# Designing a minibinder against a DUF1833 protein

The target is a DUF1833 domain-containing protein from Burkholderiales.

Target sequence: MDRAEFWSTKSPLPVFEAVVFEHPAFDQTFYLVANQFEEVVLGGVAHIPTPMTVKPPDQTGDATAKLSIAFPRAVVGREFKRKLGLVRASGSREPIVVRYRVFLGETDAPKVTWNLFAADGQGITFSPDTVQVNATADNPMRRLAGPIYDPALFTGLQLV

Starting binder: HHLERLYRAYLRYQYRYYIEDLKYIMDILRKLLKATGDREQKREIEKYYREAKELYEKYKRELKEEEKNQ

Predicted structure:
Amino acid sequence: MDRAEFWSTKSPLPVFEAVVFEHPAFDQTFYLVANQFEEVVLGGVAHIPTPMTVKPPDQTGDATAKLSIAFPRAVVGREFKRKLGLVRASGSREPIVVRYRVFLGETDAPKVTWNLFAADGQGITFSPDTVQVNATADNPMRRLAGPIYDPALFTGLQLV
Amino acid sequence: HHLERLYRAYLRYQYRYYIEDLKYIMDILRKLLKATGDREQKREIEKYYREAKELYEKYKRELKEEEKNQ
Repeated sequence: MDRAEFWSTKSPLPVFEAVVFEHPAFDQTFYLVANQFEEVVLGGVAHIPTPMTVKPPDQTGDATAKLSIAFPRAVVGREFKRKLGLVRASGSREPIVVRYRVFLGETDAPKVTWNLFAADGQGITFSPDTVQVNATADNPMRRLAGPIYDPALFTGLQLV
Repeated sequence: HHLERLYRAYLRYQYRYYIEDLKYIMDILRKLLKATGDREQKREIEKYYREAKELYEKYKRELKEEEKNQ
């Protein structure tokens, strides 16, 4: 490592996993970035760093695209639970939109995007240490099907 | 000198941090390769994987040289 590399504050290779939770009842959209020491601006928005495991969907049999996310119950998990409380209080029947984005080499736009759905009691589980989110391509609130999901982003690719 | 020893210790820490970060990045990229079916997207991910691997091997060699000077 030369001295110029040493004095650089940037990662040697900028690759970031981001998870975004959206719902009309949230006071603000919940932006997370996996396994960073500090906030990272991705797509012009600051993302909260958290220890996070993401299992992206893979192409298997007849299975719908499924995204599995785990993050700590403390701090970030408490804030997520608070936001789920806003959904319950609102009486909304809209699903939570779960967006998984991967930034490769640049932070302005993701190279990979999946947009999926979850709901309280339908793919969201709180254990003592961990929040587990299992998001799927199918809207878990089918009786409330509406304009909330965007089919143009559903394919998991953002062509640049 | 005390300052040089502190600098060298921090340099070894930075190498270890970058090596671990690059391992994590390669794991992400491997997972994405399994998840995507699009050939052009696979090619892009493979490009970043090769770059990550080159940096990983570079920093491993440089850390080894730095540790020899302990």

All structures and outcomes here are computed predictions, not measurements.

## The two helices

Q: The first candidate carries Gln14→Phe in the binder's first helix. What happens?

A: The modelled interface is about as good as before. Glutamine rests against target Met1 and Phe6, while phenylalanine keeps only Phe6, so pairing aromatic rings here seems to offer no net gain. The starting binder remains the current lead.

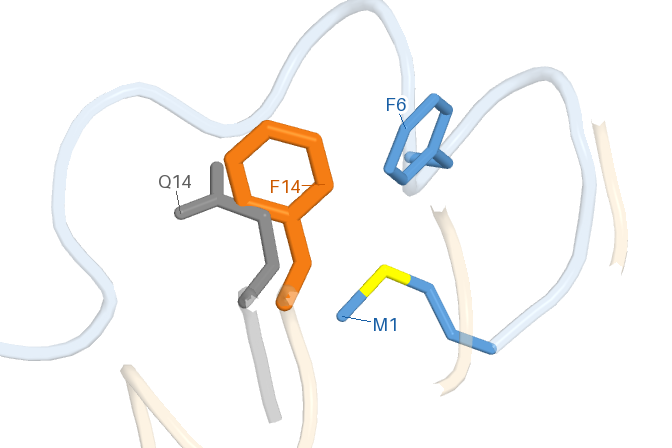
Gln14→Phe beside target Met1 and Phe6, with the old side chain gray, the new one orange and target residues blue. The close-ups each come from a single predicted structure, whose polar contacts are dashed; the description keeps to bonds found in a majority of the models.

Q: How does Tyr59→Trp, in the second helix, fare?

A: It makes little predicted difference and is not kept. Tyrosine hydrogen-bonds to target Glu5, whereas tryptophan finds no lasting partner. The binder shifts, and new contacts with target Leu13 and Leu104 may offset losses at Met1, Glu5 and Phe6.

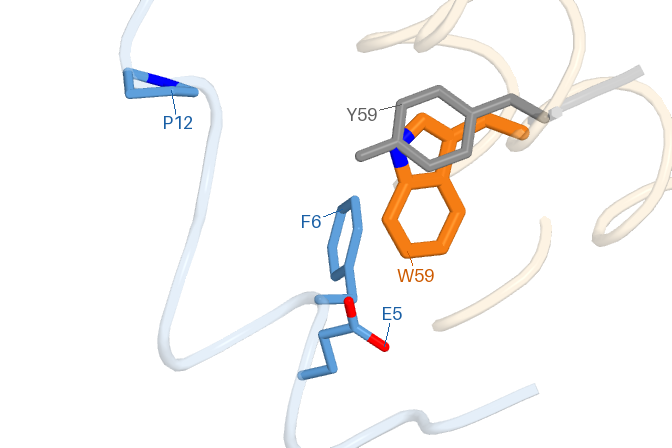
Tyr59→Trp with target Glu5, Phe6 and Pro12.

Q: And Ile45→Tyr, earlier in that helix?

A: The modelled interface deteriorates sharply. Isoleucine only grazes target Leu104, yet with tyrosine the binder cannot be reliably placed. The larger ring may not fit, though no dependable contacts remain to show why.

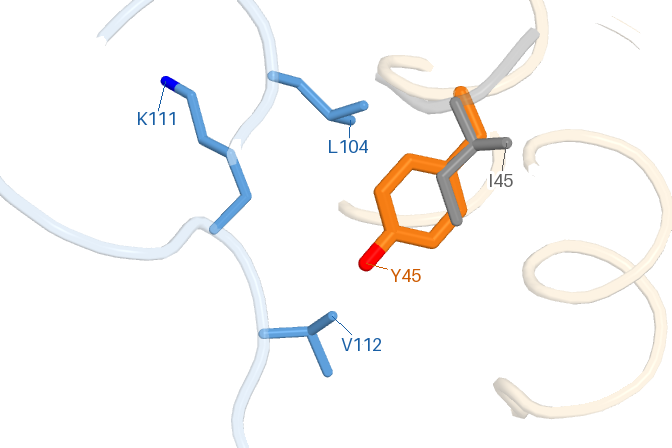
Ile45→Tyr with target Leu104, Lys111 and Val112.

## The loop and the early turns of the first helix

Q: What does Thr36→Val do in the loop between the helices?

A: The modelled interface improves greatly, and this candidate becomes the current lead. Threonine has no consistent contact, but valine nestles against target Val112 and Trp114, and binder Tyr48 also reaches target Leu13. Valine has nearly threonine's shape, with a methyl in place of the hydroxyl, which probably suits this hydrophobic patch.

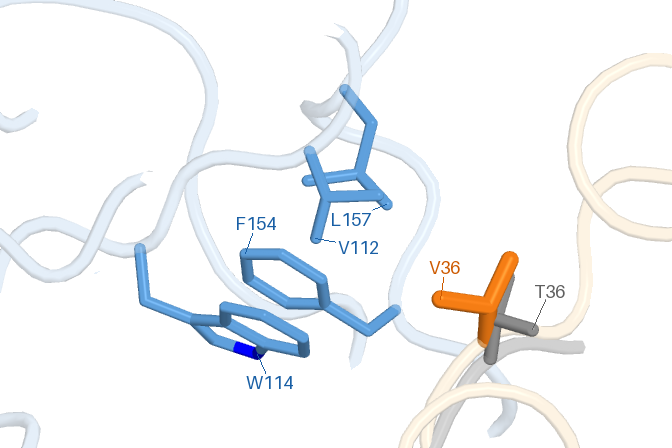
Thr36→Val with target Val112, Trp114, Phe154 and Leu157.

Q: Does Leu11→Met, in the first helix, change anything?

A: It is expected neither to help nor to hurt, so leucine stays. Leucine touches target Met1 and Phe6, and the more flexible methionine retains Phe6, which may be enough here.

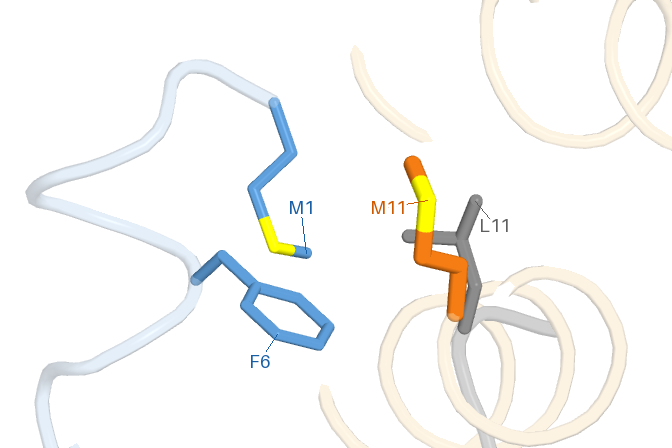
Leu11→Met with target Met1 and Phe6.

Q: What about Tyr15→Leu, one turn along?

A: The modelled interface holds level, and the current lead is unchanged. Both side chains lie against target Met1, but leucine cannot make tyrosine's hydrogen bond to its backbone. That bond appears dispensable.

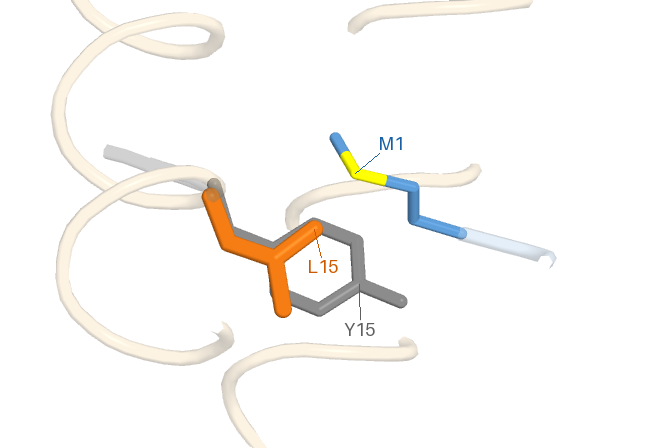
Tyr15→Leu beside target Met1.

Q: Back in the loop, what follows from Val36→Phe?

A: This replacement is expected to hurt, so valine stays. Phenylalanine meets the same target residues, Val112 and Trp114, but distant contacts rearrange, with binder Leu11 losing target Met1 and binder Tyr17 its bond to target Thr9. The patch seems to favor a side chain that is small as well as nonpolar.

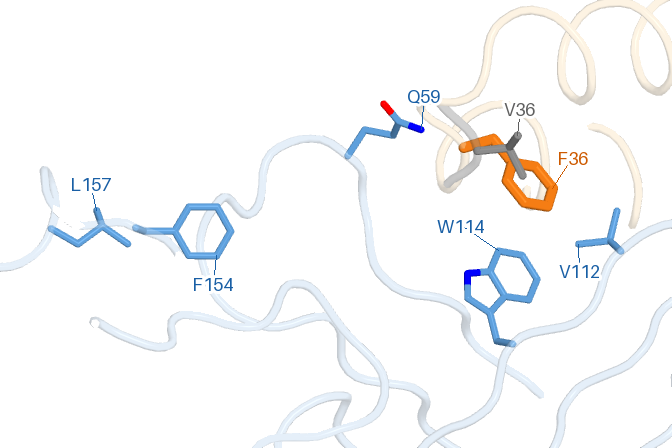
Val36→Phe with target Gln59, Val112, Trp114, Phe154 and Leu157.

## From the loop toward the middle of the interface

Q: How does the second helix take Gln41→Asp?

A: The modelled interface deteriorates severely. Glutamine hydrogen-bonds to the backbone of target Lys111, while aspartate merely brushes target Leu159. Shorter, negatively charged and unable to donate a hydrogen bond, its side chain probably cannot supply the same anchor.

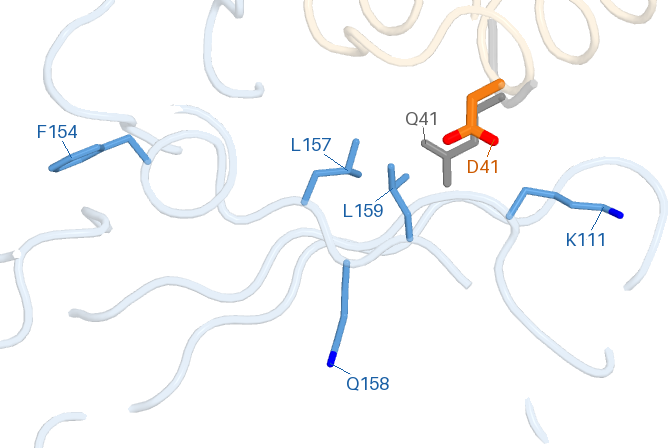
Gln41→Asp with target Lys111, Phe154, Leu157, Gln158 and Leu159.

Q: What is the effect of Leu22→Trp, midway along the first helix?

A: It is expected to hurt badly. Leucine sits on target Pro12, and tryptophan reaches Leu13 as well, but the binder moves and its Tyr7 and Tyr10 no longer rest on target Phe6. The bulky ring may gain a local contact by levering the helix out of position.

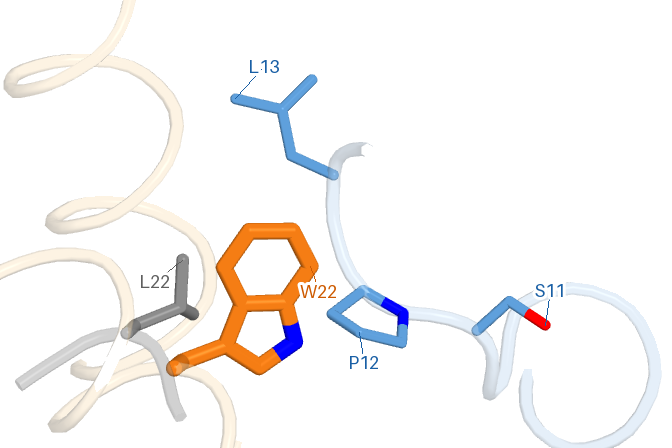
Leu22→Trp with target Ser11, Pro12 and Leu13.

Q: Where does Glu51→Pro, in the second helix, leave the design?

A: The modelled interface deteriorates. Glutamate leans on target Leu13, which proline hardly reaches. Proline also lacks the backbone NH that a helix uses for hydrogen bonding, so distortion may contribute.

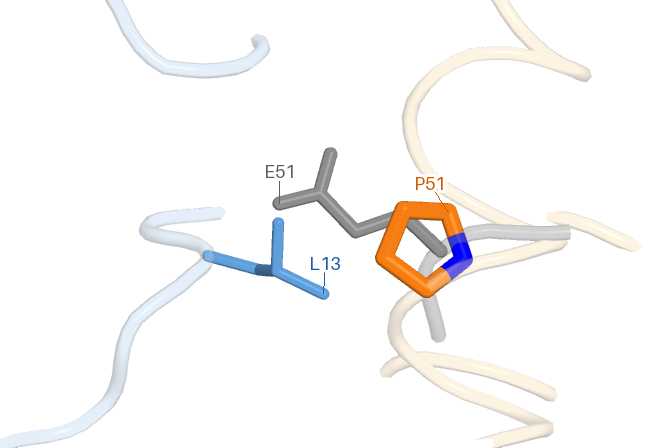
Glu51→Pro beside target Leu13.

Q: What comes of Ile28→Val in the first helix?

A: It is expected to help, and Val28 joins Val36 in the current lead. Isoleucine contacts Val15 and Glu17 on a target strand, while valine, one carbon smaller, keeps only Glu17. The helix may settle more comfortably, but the contacts alone do not explain the gain.

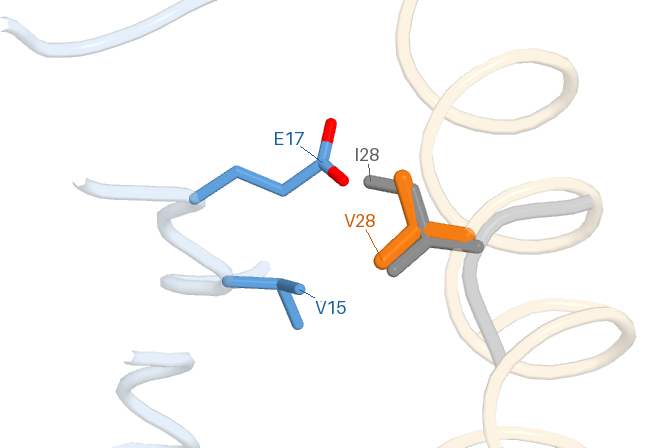
Ile28→Val with target Val15 and Glu17.

Q: And Ile25→Gln, one turn earlier?

A: Here the modelled interface deteriorates. Isoleucine spans target Leu13 and Val15, whereas glutamine holds only Val15, and the binder shifts, losing contacts with target Phe6. A polar amide is probably a poor match for this hydrophobic pair.

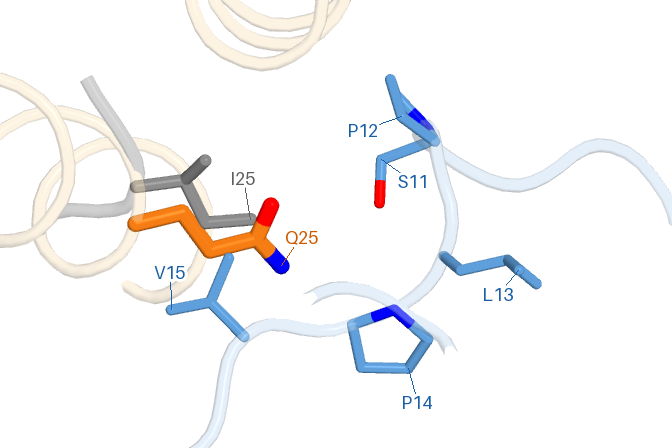
Ile25→Gln with target Ser11, Pro12, Leu13, Pro14 and Val15.

## Around the target's N-terminus

Q: What does Gln14→Tyr do in the first helix?

A: The replacement is expected to hurt. In the current lead, glutamine touches target Met1 and Phe6 and hydrogen-bonds to the backbone of Glu5 and Ser8. Tyrosine only skims Phe6. The starting binder lacks those bonds, which may be why phenylalanine is tolerated in that setting.

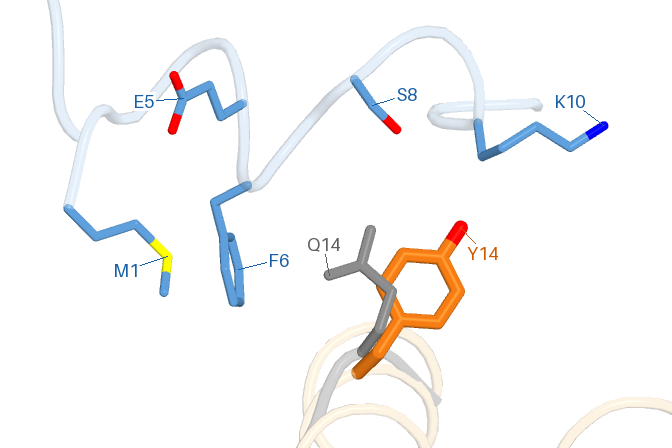
Gln14→Tyr with target Met1, Glu5, Phe6, Ser8 and Lys10.

Q: How does Gln14→Lys compare with the current lead?

A: The modelled interface is much the same, and glutamine stays. Lysine loses the bond to target Glu5 but preserves the one to Ser8, along with the Met1 and Phe6 contacts. A slender, flexible hydrogen-bond donor seems able to do most of glutamine's job.

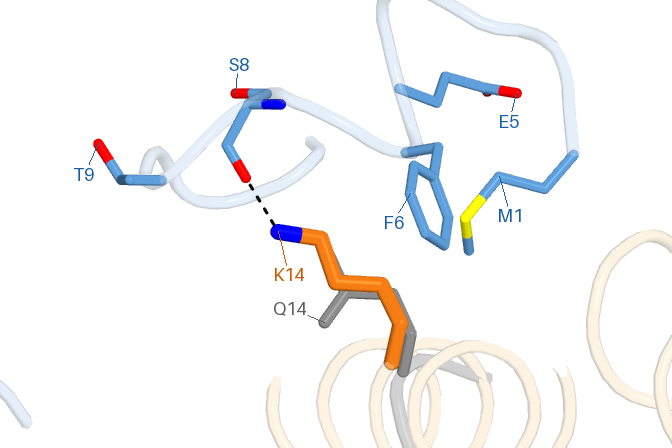
Gln14→Lys with target Met1, Glu5, Phe6, Ser8 and Thr9.

## The helix ends and the second helix's face

Q: What happens with Lys31→Asn, late in the first helix?

A: Little change is predicted, and lysine is retained. Asparagine still touches target Pro56 but gives up a salt bridge to Glu17 and a hydrogen bond to the Val54 backbone. Those links may add little, or a new bond from binder Tyr48 to the backbone of target Gly105 may compensate.

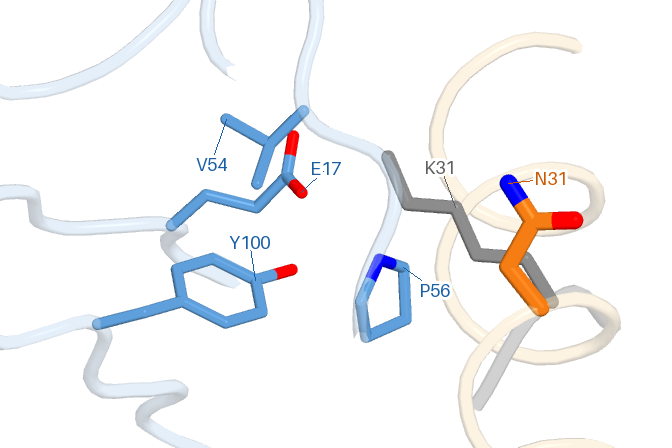
Lys31→Asn with target Glu17, Val54, Pro56 and Tyr100.

Q: Does Lys64→Ala, near the binder's C-terminus, matter?

A: This candidate is about even with the current lead and is not adopted. Neither side chain engages the target consistently, which probably explains why removing the charge has so little effect.

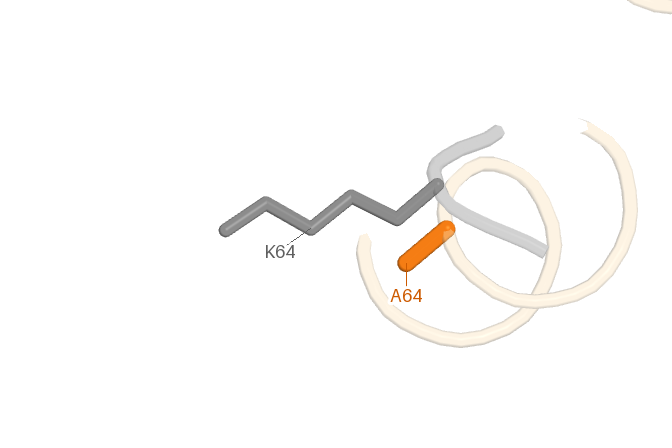
Lys64→Ala, with no target residue near enough to show.

Q: How does Glu51→Ile fare in the second helix?

A: The modelled interface neither improves nor deteriorates appreciably, so glutamate stays. Isoleucine maintains the contact with target Leu13, although some first-helix contacts drop away. Set beside the proline result, this suggests that reaching Leu13 and preserving the helix matter more than charge.

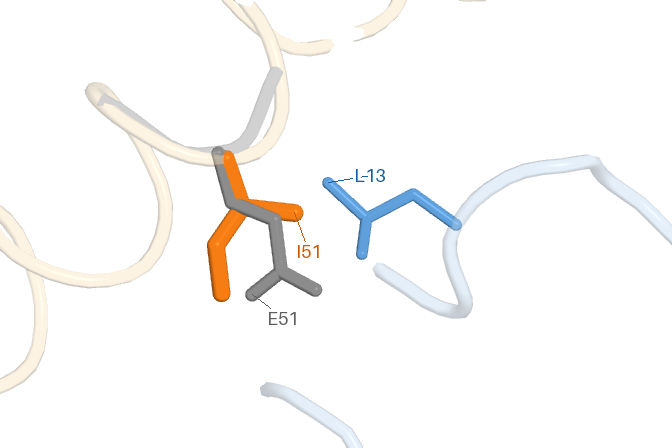
Glu51→Ile beside target Leu13.

## The whole interface

The best design carries Ile28→Val and Thr36→Val. Its interface is confidently predicted and greatly improved over the start.

Final binder: HHLERLYRAYLRYQYRYYIEDLKYIMDVLRKLLKAVGDREQKREIEKYYREAKELYEKYKRELKEEEKNQ

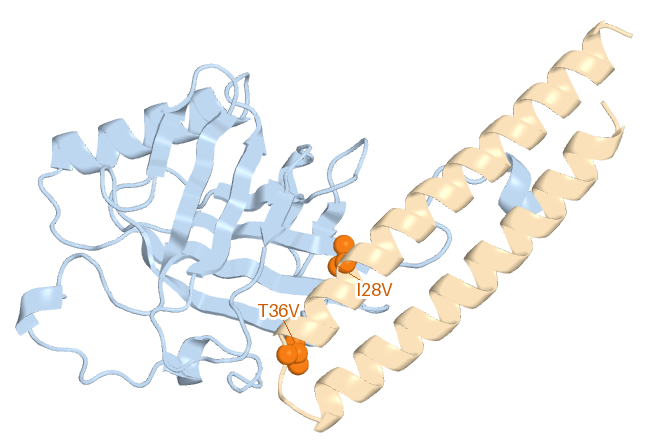
The final complex, with the target pale blue, the binder pale orange and the replaced side chains, Val28 and Val36, as orange spheres.

The predictions favor nonpolar side chains of closely matched size: binder Val36 against target Val112 and Trp114, binder Leu22 on target Pro12, and binder Ile25 across target Leu13 and Val15. They also prefer valine to isoleucine at binder position 28. Where the binder meets the target's backbone, they favor flexible hydrogen-bond donors, with glutamine at 41 for target Lys111 and glutamine or lysine at 14 for target Ser8.

Binder positions 11, 15, 31, 59 and 64 each tolerate the one replacement tried, and 51 accepts isoleucine. The predictions argue against large aromatic rings at 22, 36 and 45, tyrosine at 14, glutamine at 25, aspartate at 41 and proline at 51.